Mutations in an antibody Fv designed against the protease Prp

The target was the ribosomal processing cysteine protease Prp from Enterococcaceae.

Target sequence: MIKAEFFRKEADRIVSFEMSGHADFAESGSDIVCAAASVLAMNVVNSIEELAGYQPIVDIDDGYLFVEILSDLSDKQIEITDILMNSLYIGLRDIEKEYNIYIRVK

Starting Fv (heavy chain H: and light chain L:, each numbered sequentially): VH: QVQLVQSGAEVKKPGASVKVSCKGSGYKNNSLVIHWVRQAPGQRLEWIGEIRFLIEITRYNQKFKGRVTLTVDISASTAYMELSSLRSEDTAVYYCARLKRKHKVLDIWGQGTLVTVSS VL: DVVMTQSPLSLPVTPGEPASISCRSSQSVVDDDGDTYFNWYLQKPGQSPQLLIYGISNRFSGVPDRFSGSGSGTDFTLKISRVEAEDVGVYYCMQDLDGYWTFGQGTKVEIK

This is the structural model for those sequences.
């Protein structure tokens, strides 16, 4: 099972997310969900760099990803990052709606 | 190699406060979550709380709520634990430890700071 | 609070012999998703605690394979297949379900 957790500060702004887990060997549906969740998460990391103009804090290992914003962002960087983080949250919740035995979003 | 280096031993009177520092070295500024744990003489380990460096979110053991404050200085890669209204039962070795986010375990520990509270 | 109860509290051992430490939690340390929140730590004399086993049975990096963990539900066991002199110290079980961390009383392992 894939687990995604989002951490928030004031005004419900997403400041970090963590994603962990692997597809089970025999579960074909879990492979598709794992690929979809991974692409969405990496797209947010790449989009923050390309669109918000900074590299977020990234901790990546086998079956593990953690992403966190920087502390001294401009107002524009904060706005763009919040949109991207919420876009990820929405995408993962939509996958969860169809595939809740393979992914959980908190 | 990541290391956590704590401030030196302290002797305090009842009612005073103590502030223990925990400096990370060899450490990149990602994945910093610091936990604080204490051990009174002959007693079990006791969790005090945690702080997430960048977003400065804290969680405290209910036993210490109202007396403990966890803070960070991000630019110095240093965490602080301040314990107020000290009592003799607060005499303990205080440890900081890093949370390894994968598996949520304490994989790197500071050397400990002895705090002695005596009249 | 989840209470962690270890037995024995003192374990004198002969080098080369096996050792076994039990830990019981007052409630399950498995969450609704099946994740486990049970770990073992070793505190050698005069040292800070060190992680030994995480997630019931997983040896942390650098931990010798003579250490093994097992258990389920509320009952857990740490085994040392052949005790060495360097294995002396106090062994603590620990749970972190719901982000509140509690430790067992400790089991002091010493050479007799």
């Amino acid at each position: 099972m894939i687990k995604a957790e989002f951490f928030r500060k004031e005004a419900d702004r997403i400041v970090s997310f963590e994603m962990s887990g692997h597809a089970d060997f025999a579960e074909s549906g879990s492979d598709i969900v794992c690929a979809a969740a991974s692409v969405l998460a990496m797209n947010v990391v790449n989009s923050i760099e390309e669109l918000a103009g900074y590299q977020p804090i990234v901790d990546i290992d086998d079956g593990y990803l953690f992403v966190e914003i920087l502390s001294d962002l401009s107002d524009k960087q904060i706005e763009i990052t919040d949109i991207l983080m919420n876009s990820l949250y929405i995408g993962l919740r939509d996958i969860e709606k169809e595939y809740n035995i393979y992914i959980r979003v908190k | 190699q990541v290391q956590l280096v704590q401030s030196g031993a302290e002797v305090k009177k009842p009612g005073a406060s103590v502030k223990v520092s925990c400096k990370g070295s060899g450490y990149k500024n990602n994945s910093l979550v610091i936990h604080w744990v204490r051990q009174a003489p002959g007693q079990r380990l006791e969790w005090i709380g945690e702080i997430r460096f960048l977003i400065e979110i804290t969680r405290y053991n209910q036993k210490f709520k109202g007396r403990v404050t966890l803070t960070v200085d991000i630019s110095a890669s240093t965490a602080y634990m301040e314990l107020s209204s000290l009592r003799s039962e607060d005499t303990a070795v205080y440890y900081c430890a890093r949370l390894k986010r994968k598996h949520k375990v304490l994989d790197i520990w500071g050397q400990g700071t002895l705090v002695t509270v005596s009249s | 609070d989840v209470v962690m109860t270890q037995s024995p509290l003192s374990l004198p051992v002969t080098p080369g012999e096996p050792a076994s430490i039990s830990c019981r939690s007052s409630q399950s340390v498995v969450d609704d998703d099946g994740d486990t929140y049970f770990n073992w730590y070793l505190q050698k004399p005069g040292q800070s605690p060190q992680l030994l086993i995480y997630g019931i049975s997983n040896r942390f990096s650098g931990v010798p394979d003579r250490f093994s963990g097992s258990g389920s539900g509320t009952d857990f066991t740490l085994k040392i297949s052949r005790v060495e002199a360097e294995d002396v110290g106090v062994y603590y079980c620990m749970q972190d379900l719901d982000g509140y961390w509690t430790f067992g009383q400790g089991t002091k392992v010493e050479i007799k």

All structures and binding outcomes were computed with a model, and none was measured.

The first mutant, H:Arg52 to Tyr in CDR-H2, scored below the starting design. Neither could be placed reliably on the target, so no contacts explained the result.

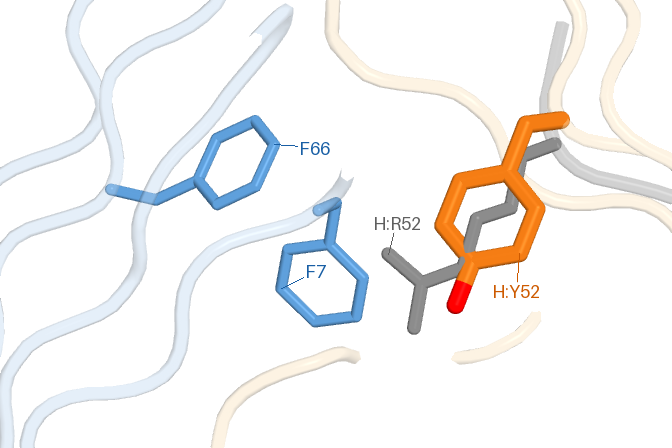
H:Arg52 to Tyr, with the old side chain in gray, the new one in orange, and target residues Phe7 and Phe66 in blue. These views use one predicted model apiece and draw its polar contacts as dashes; some don't hold up in repeat predictions, and the text doesn't count them.

H:Ser31 to Leu, in CDR-H1, underperformed the start in silico. A small polar side chain became a larger hydrophobic one, but the binding mode remained too uncertain to suggest a cause.

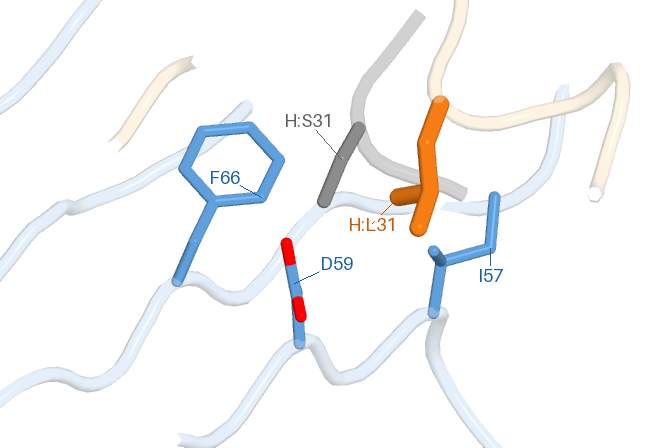
H:Ser31 to Leu, with target Ile57, Asp59 and Phe66.

With H:Arg52 to Ile, predicted binding was weaker than at the start. A branched aliphatic residue had failed to replace arginine, as the aromatic one had, again without a dependable structure to interpret.

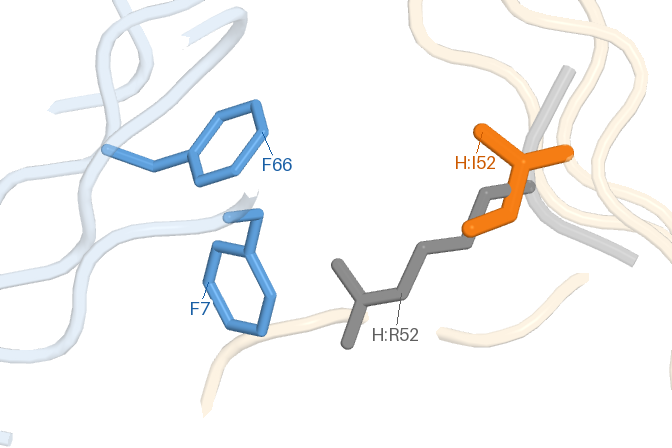
H:Arg52 to Ile, with target Phe7 and Phe66.

H:Arg101 to Val, in CDR-H3, decreased predicted affinity relative to the start. The mutation removed both length and positive charge, and the poorly defined complex could not show which mattered.

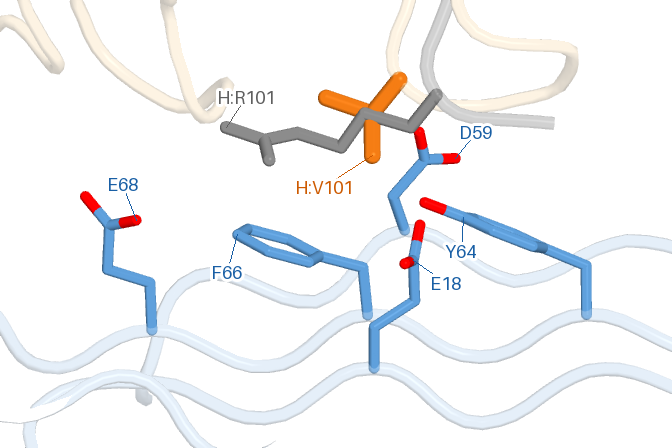
H:Arg101 to Val, with target Glu18, Asp59, Tyr64, Phe66 and Glu68.

H:Lys102 to Glu, a charge reversal in the same loop, scored below the start. The Fv's position was still unresolved, and the starting design remained the running best.

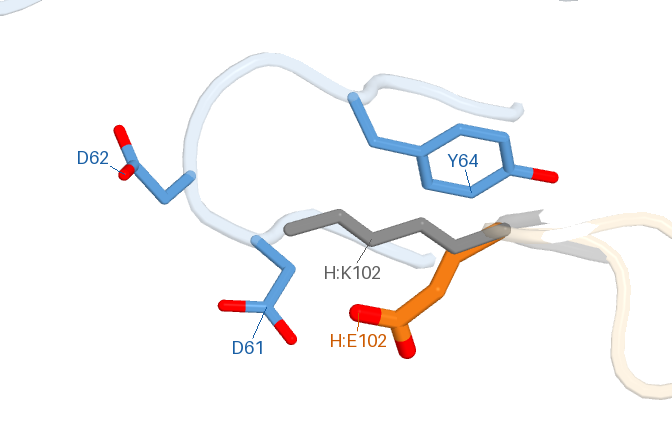
H:Lys102 to Glu, with target Asp61, Asp62 and Tyr64.

H:Leu54 to Asn, in CDR-H2, outperformed the start in silico and became the running best. The Fv now had a credible placement, in which the asparagine lay against target strand residues Ile57 and Glu68 and hydrogen-bonded to Glu68 and the backbone of Ile69. Leucine's side chain cannot form such bonds, so the amide may have helped to locate the loop.

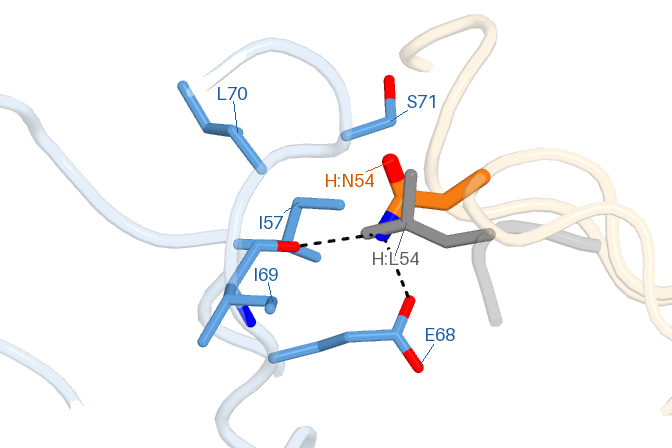
H:Leu54 to Asn, with target Ile57, Glu68, Ile69, Leu70 and Ser71.

On this background, H:Arg101 to Ile weakened predicted binding. Arginine had rested against target Tyr64 and Phe66, whereas isoleucine reached only Phe66. The backbone of H:Lys102 gained a hydrogen bond to target Tyr64, but H:Asn54 lost its bond to Glu68, and target Asp61 lost its salt bridge with H:Lys100 and its packing with H:Lys102. The shorter, branched residue seemed to disturb the interface beyond its own site.

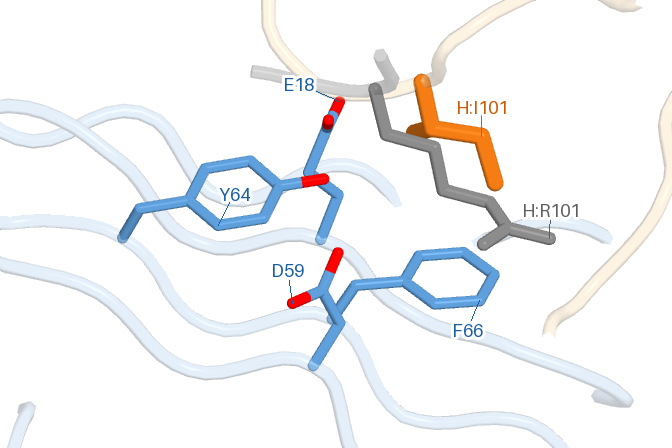
H:Arg101 to Ile, with target Glu18, Asp59, Tyr64 and Phe66.

A double mutant, H:Lys100 to Glu in CDR-H3 with L:Val30 to Leu in CDR-L1, scored above the running best, and both mutations were carried forward. The lysine's salt bridge to target Asp61 disappeared, the glutamate found no lasting partner, and neither valine nor leucine steadily touched the target. Elsewhere, H:Ser31 met target Ile57, H:Arg52 met Phe7 and H:Ile55 met Val15, while H:Arg101 left Tyr64. The benefit may have come indirectly from better seating of the heavy-chain loops, and it could not be assigned to either mutation alone.

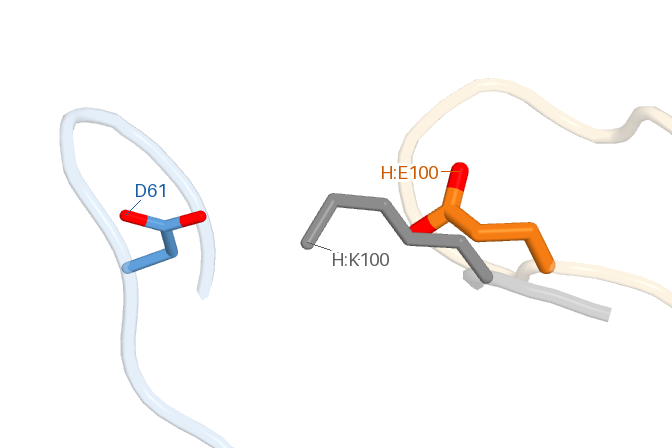
H:Lys100 to Glu, with target Asp61.

H:Phe53 to Val, in CDR-H2, left predicted affinity essentially unchanged and was not kept. Neither side chain engaged the target consistently, which probably explained why the ring was dispensable. New contacts from H:Ser31 to target Phe66 and a hydrogen bond from H:Arg101 to Tyr64 brought no net advantage.

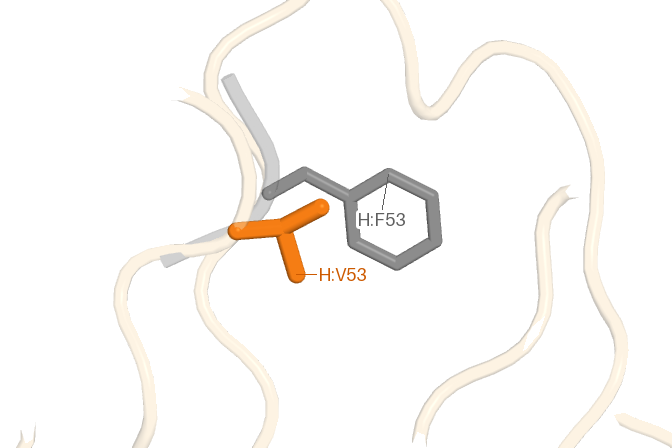
H:Phe53 to Val, with no target residue near enough to be drawn.

H:Lys104 to Arg, in CDR-H3, scored about level with the running best and was also set aside. Lysine had formed a salt bridge with target Glu18, but arginine held no stable contact, and L:Asp35 stopped packing against target Lys3. The even result suggested that the Glu18 bridge was not essential.

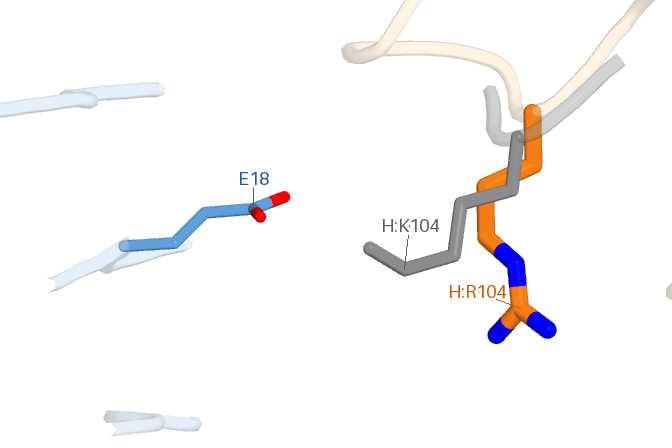
H:Lys104 to Arg, with target Glu18.

Combining H:Arg101 to Leu with H:Lys102 to Val made predicted binding far weaker than for the running best. Leucine kept contact with target Phe66 and added Tyr64, but lost the salt bridge that arginine made to Asp59 in this background. Valine still touched target Tyr64, but gave up lysine's packing and salt bridge with Asp61 and its hydrogen bond to the Asp62 backbone. H:Ser31 also shifted from target Ile57 to Phe66, and L:Asp35 lost its packing with Lys3. Hydrophobic contact apparently could not replace charge pairing on this acidic stretch, although the two mutations were not separated.

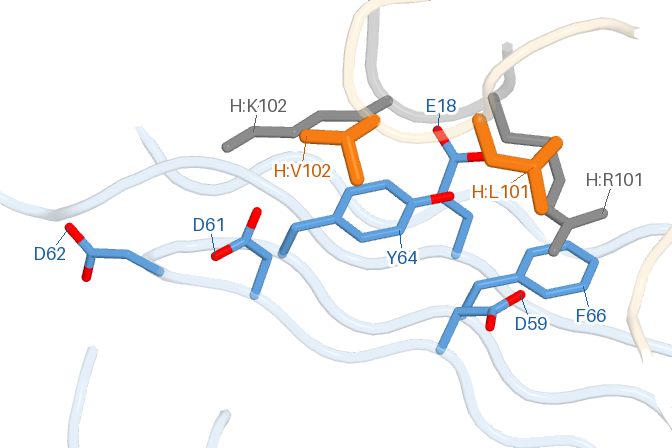
H:Arg101 to Leu and H:Lys102 to Val, with target Glu18, Asp59, Asp61, Asp62, Tyr64 and Phe66.

H:Arg52 to Tyr, now made on the running best, underperformed it in silico. Arginine had lain against target Phe7, whereas tyrosine only grazed Glu68, and the bridge from H:Arg101 to target Asp59 was lost. A long, flexible side chain may have reached the Phe7 ring in a way that the stiffer tyrosine could not.

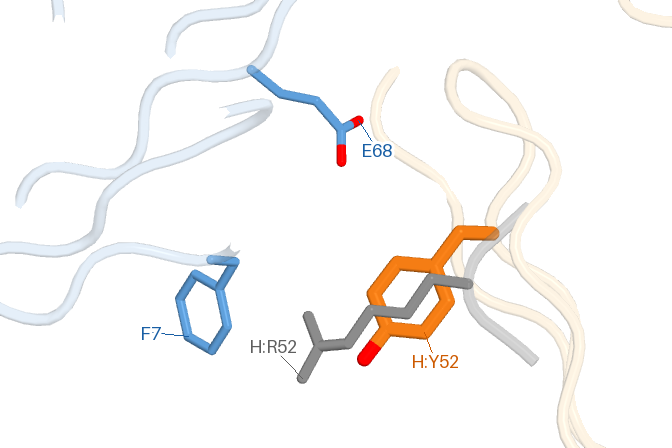
H:Arg52 to Tyr, with target Phe7 and Glu68.

H:Arg52 to Leu together with L:Asp31 to Ala, in CDR-L1, scored far below the running best. Neither new residue held on to the target, so the Phe7 contact and the aspartate's salt bridge to Lys3 both vanished. The bridges from H:Arg101 to target Asp59 and from L:Asp33 to target Arg104 went too, and H:Ser31 moved from Ile57 to Phe66. Loosening both chains at once plausibly explained the large drop, but the alanine's share was unknown.

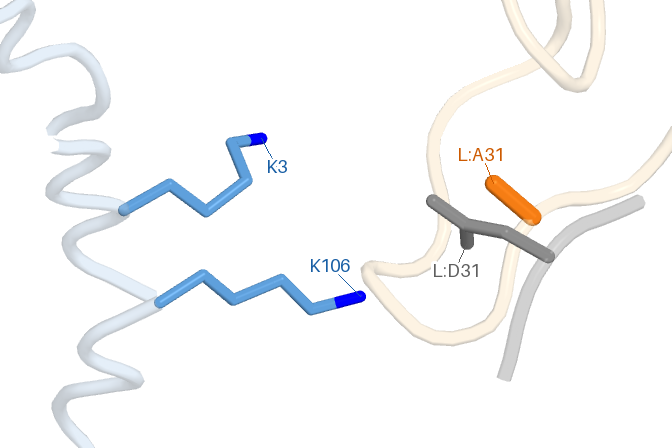
L:Asp31 to Ala, with target Lys3 and Lys106.

H:Asn54 to Ile increased predicted affinity and gave a new running best. Asparagine's hydrogen bonds to target Glu68 and the Ile69 backbone were exchanged for packing against Ile57, Glu68, Ile69 and Ser71, while L:Asp35 lost its packing with Lys3. Hydrophobicity alone was an unlikely explanation, since leucine had scored below asparagine. Isoleucine branches closer to the backbone and may have fitted better, or the intervening mutations may have changed what suited the site.

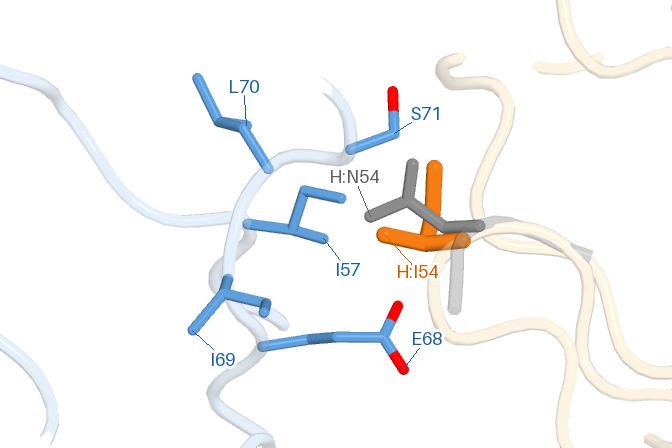
H:Asn54 to Ile, with target Ile57, Glu68, Ile69, Leu70 and Ser71.

With H:Lys102 to Phe, predicted affinity decreased from the new running best. The ring preserved contact with target Asp61 and Tyr64, but formed neither the Asp61 salt bridge nor the hydrogen bond to the Asp62 backbone. This pointed to lysine's charged tip as the useful feature, consistent with the glutamate and valine mutants.

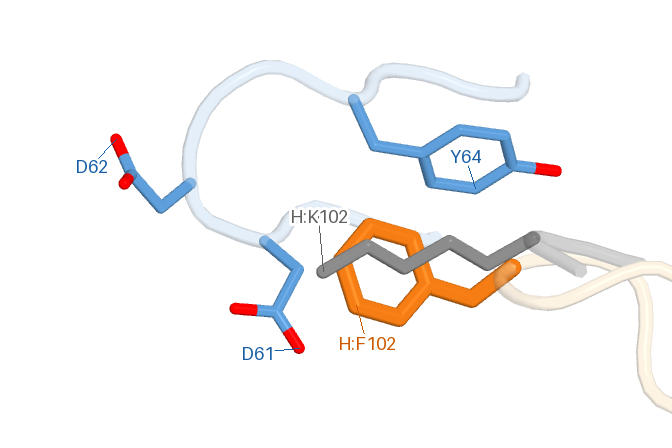
H:Lys102 to Phe, with target Asp61, Asp62 and Tyr64.

The best design overall differed from the start by H:Leu54 to Ile (by way of Asn), H:Lys100 to Glu and L:Val30 to Leu. It far outperformed the start in silico, and its interface was predicted with moderate confidence.

Final Fv: VH: QVQLVQSGAEVKKPGASVKVSCKGSGYKNNSLVIHWVRQAPGQRLEWIGEIRFIIEITRYNQKFKGRVTLTVDISASTAYMELSSLRSEDTAVYYCARLERKHKVLDIWGQGTLVTVSS VL: DVVMTQSPLSLPVTPGEPASISCRSSQSVLDDDGDTYFNWYLQKPGQSPQLLIYGISNRFSGVPDRFSGSGSGTDFTLKISRVEAEDVGVYYCMQDLDGYWTFGQGTKVEIK

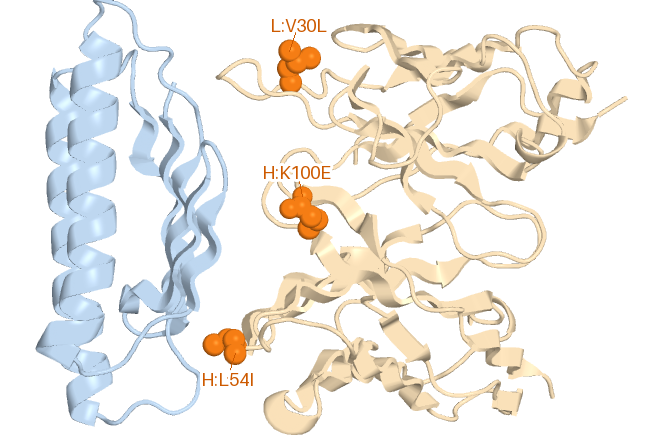
The final complex, with the target in pale blue, the binder in pale orange and side chains that differ from the start as orange spheres.

Taken together, the predictions favored a binder with close CDR-H2 packing and complementary charges on other loops. In CDR-H2, they preferred H:Ile54 against target Ile57, Glu68, Ile69 and Ser71, and the long H:Arg52 against Phe7. In support, H:Ile55 touched target Val15 and Glu68 and hydrogen-bonded through its backbone to Lys9, which H:Ile57 also contacted. Nearby, the small, polar H:Ser31 hydrogen-bonded to target Glu68.

In CDR-H3 they favored long, basic side chains, with H:Arg101 against target Phe66 and H:Lys102 paired with Asp61. CDR-L1 supplied acids: L:Asp31, L:Asp33 and L:Asp35 bridged to target Lys3, and L:Asp33 also to Arg104, although none was tested alone. H:Glu100 and L:Leu30 were supported only as a pair, while H:Phe53 tolerated valine and H:Lys104 tolerated arginine. The predictions argued against hydrophobic or aromatic replacements for H:Arg52 and H:Lys102, aliphatic ones for H:Arg101, an acid in place of H:Lys102, and leucine in place of H:Ser31.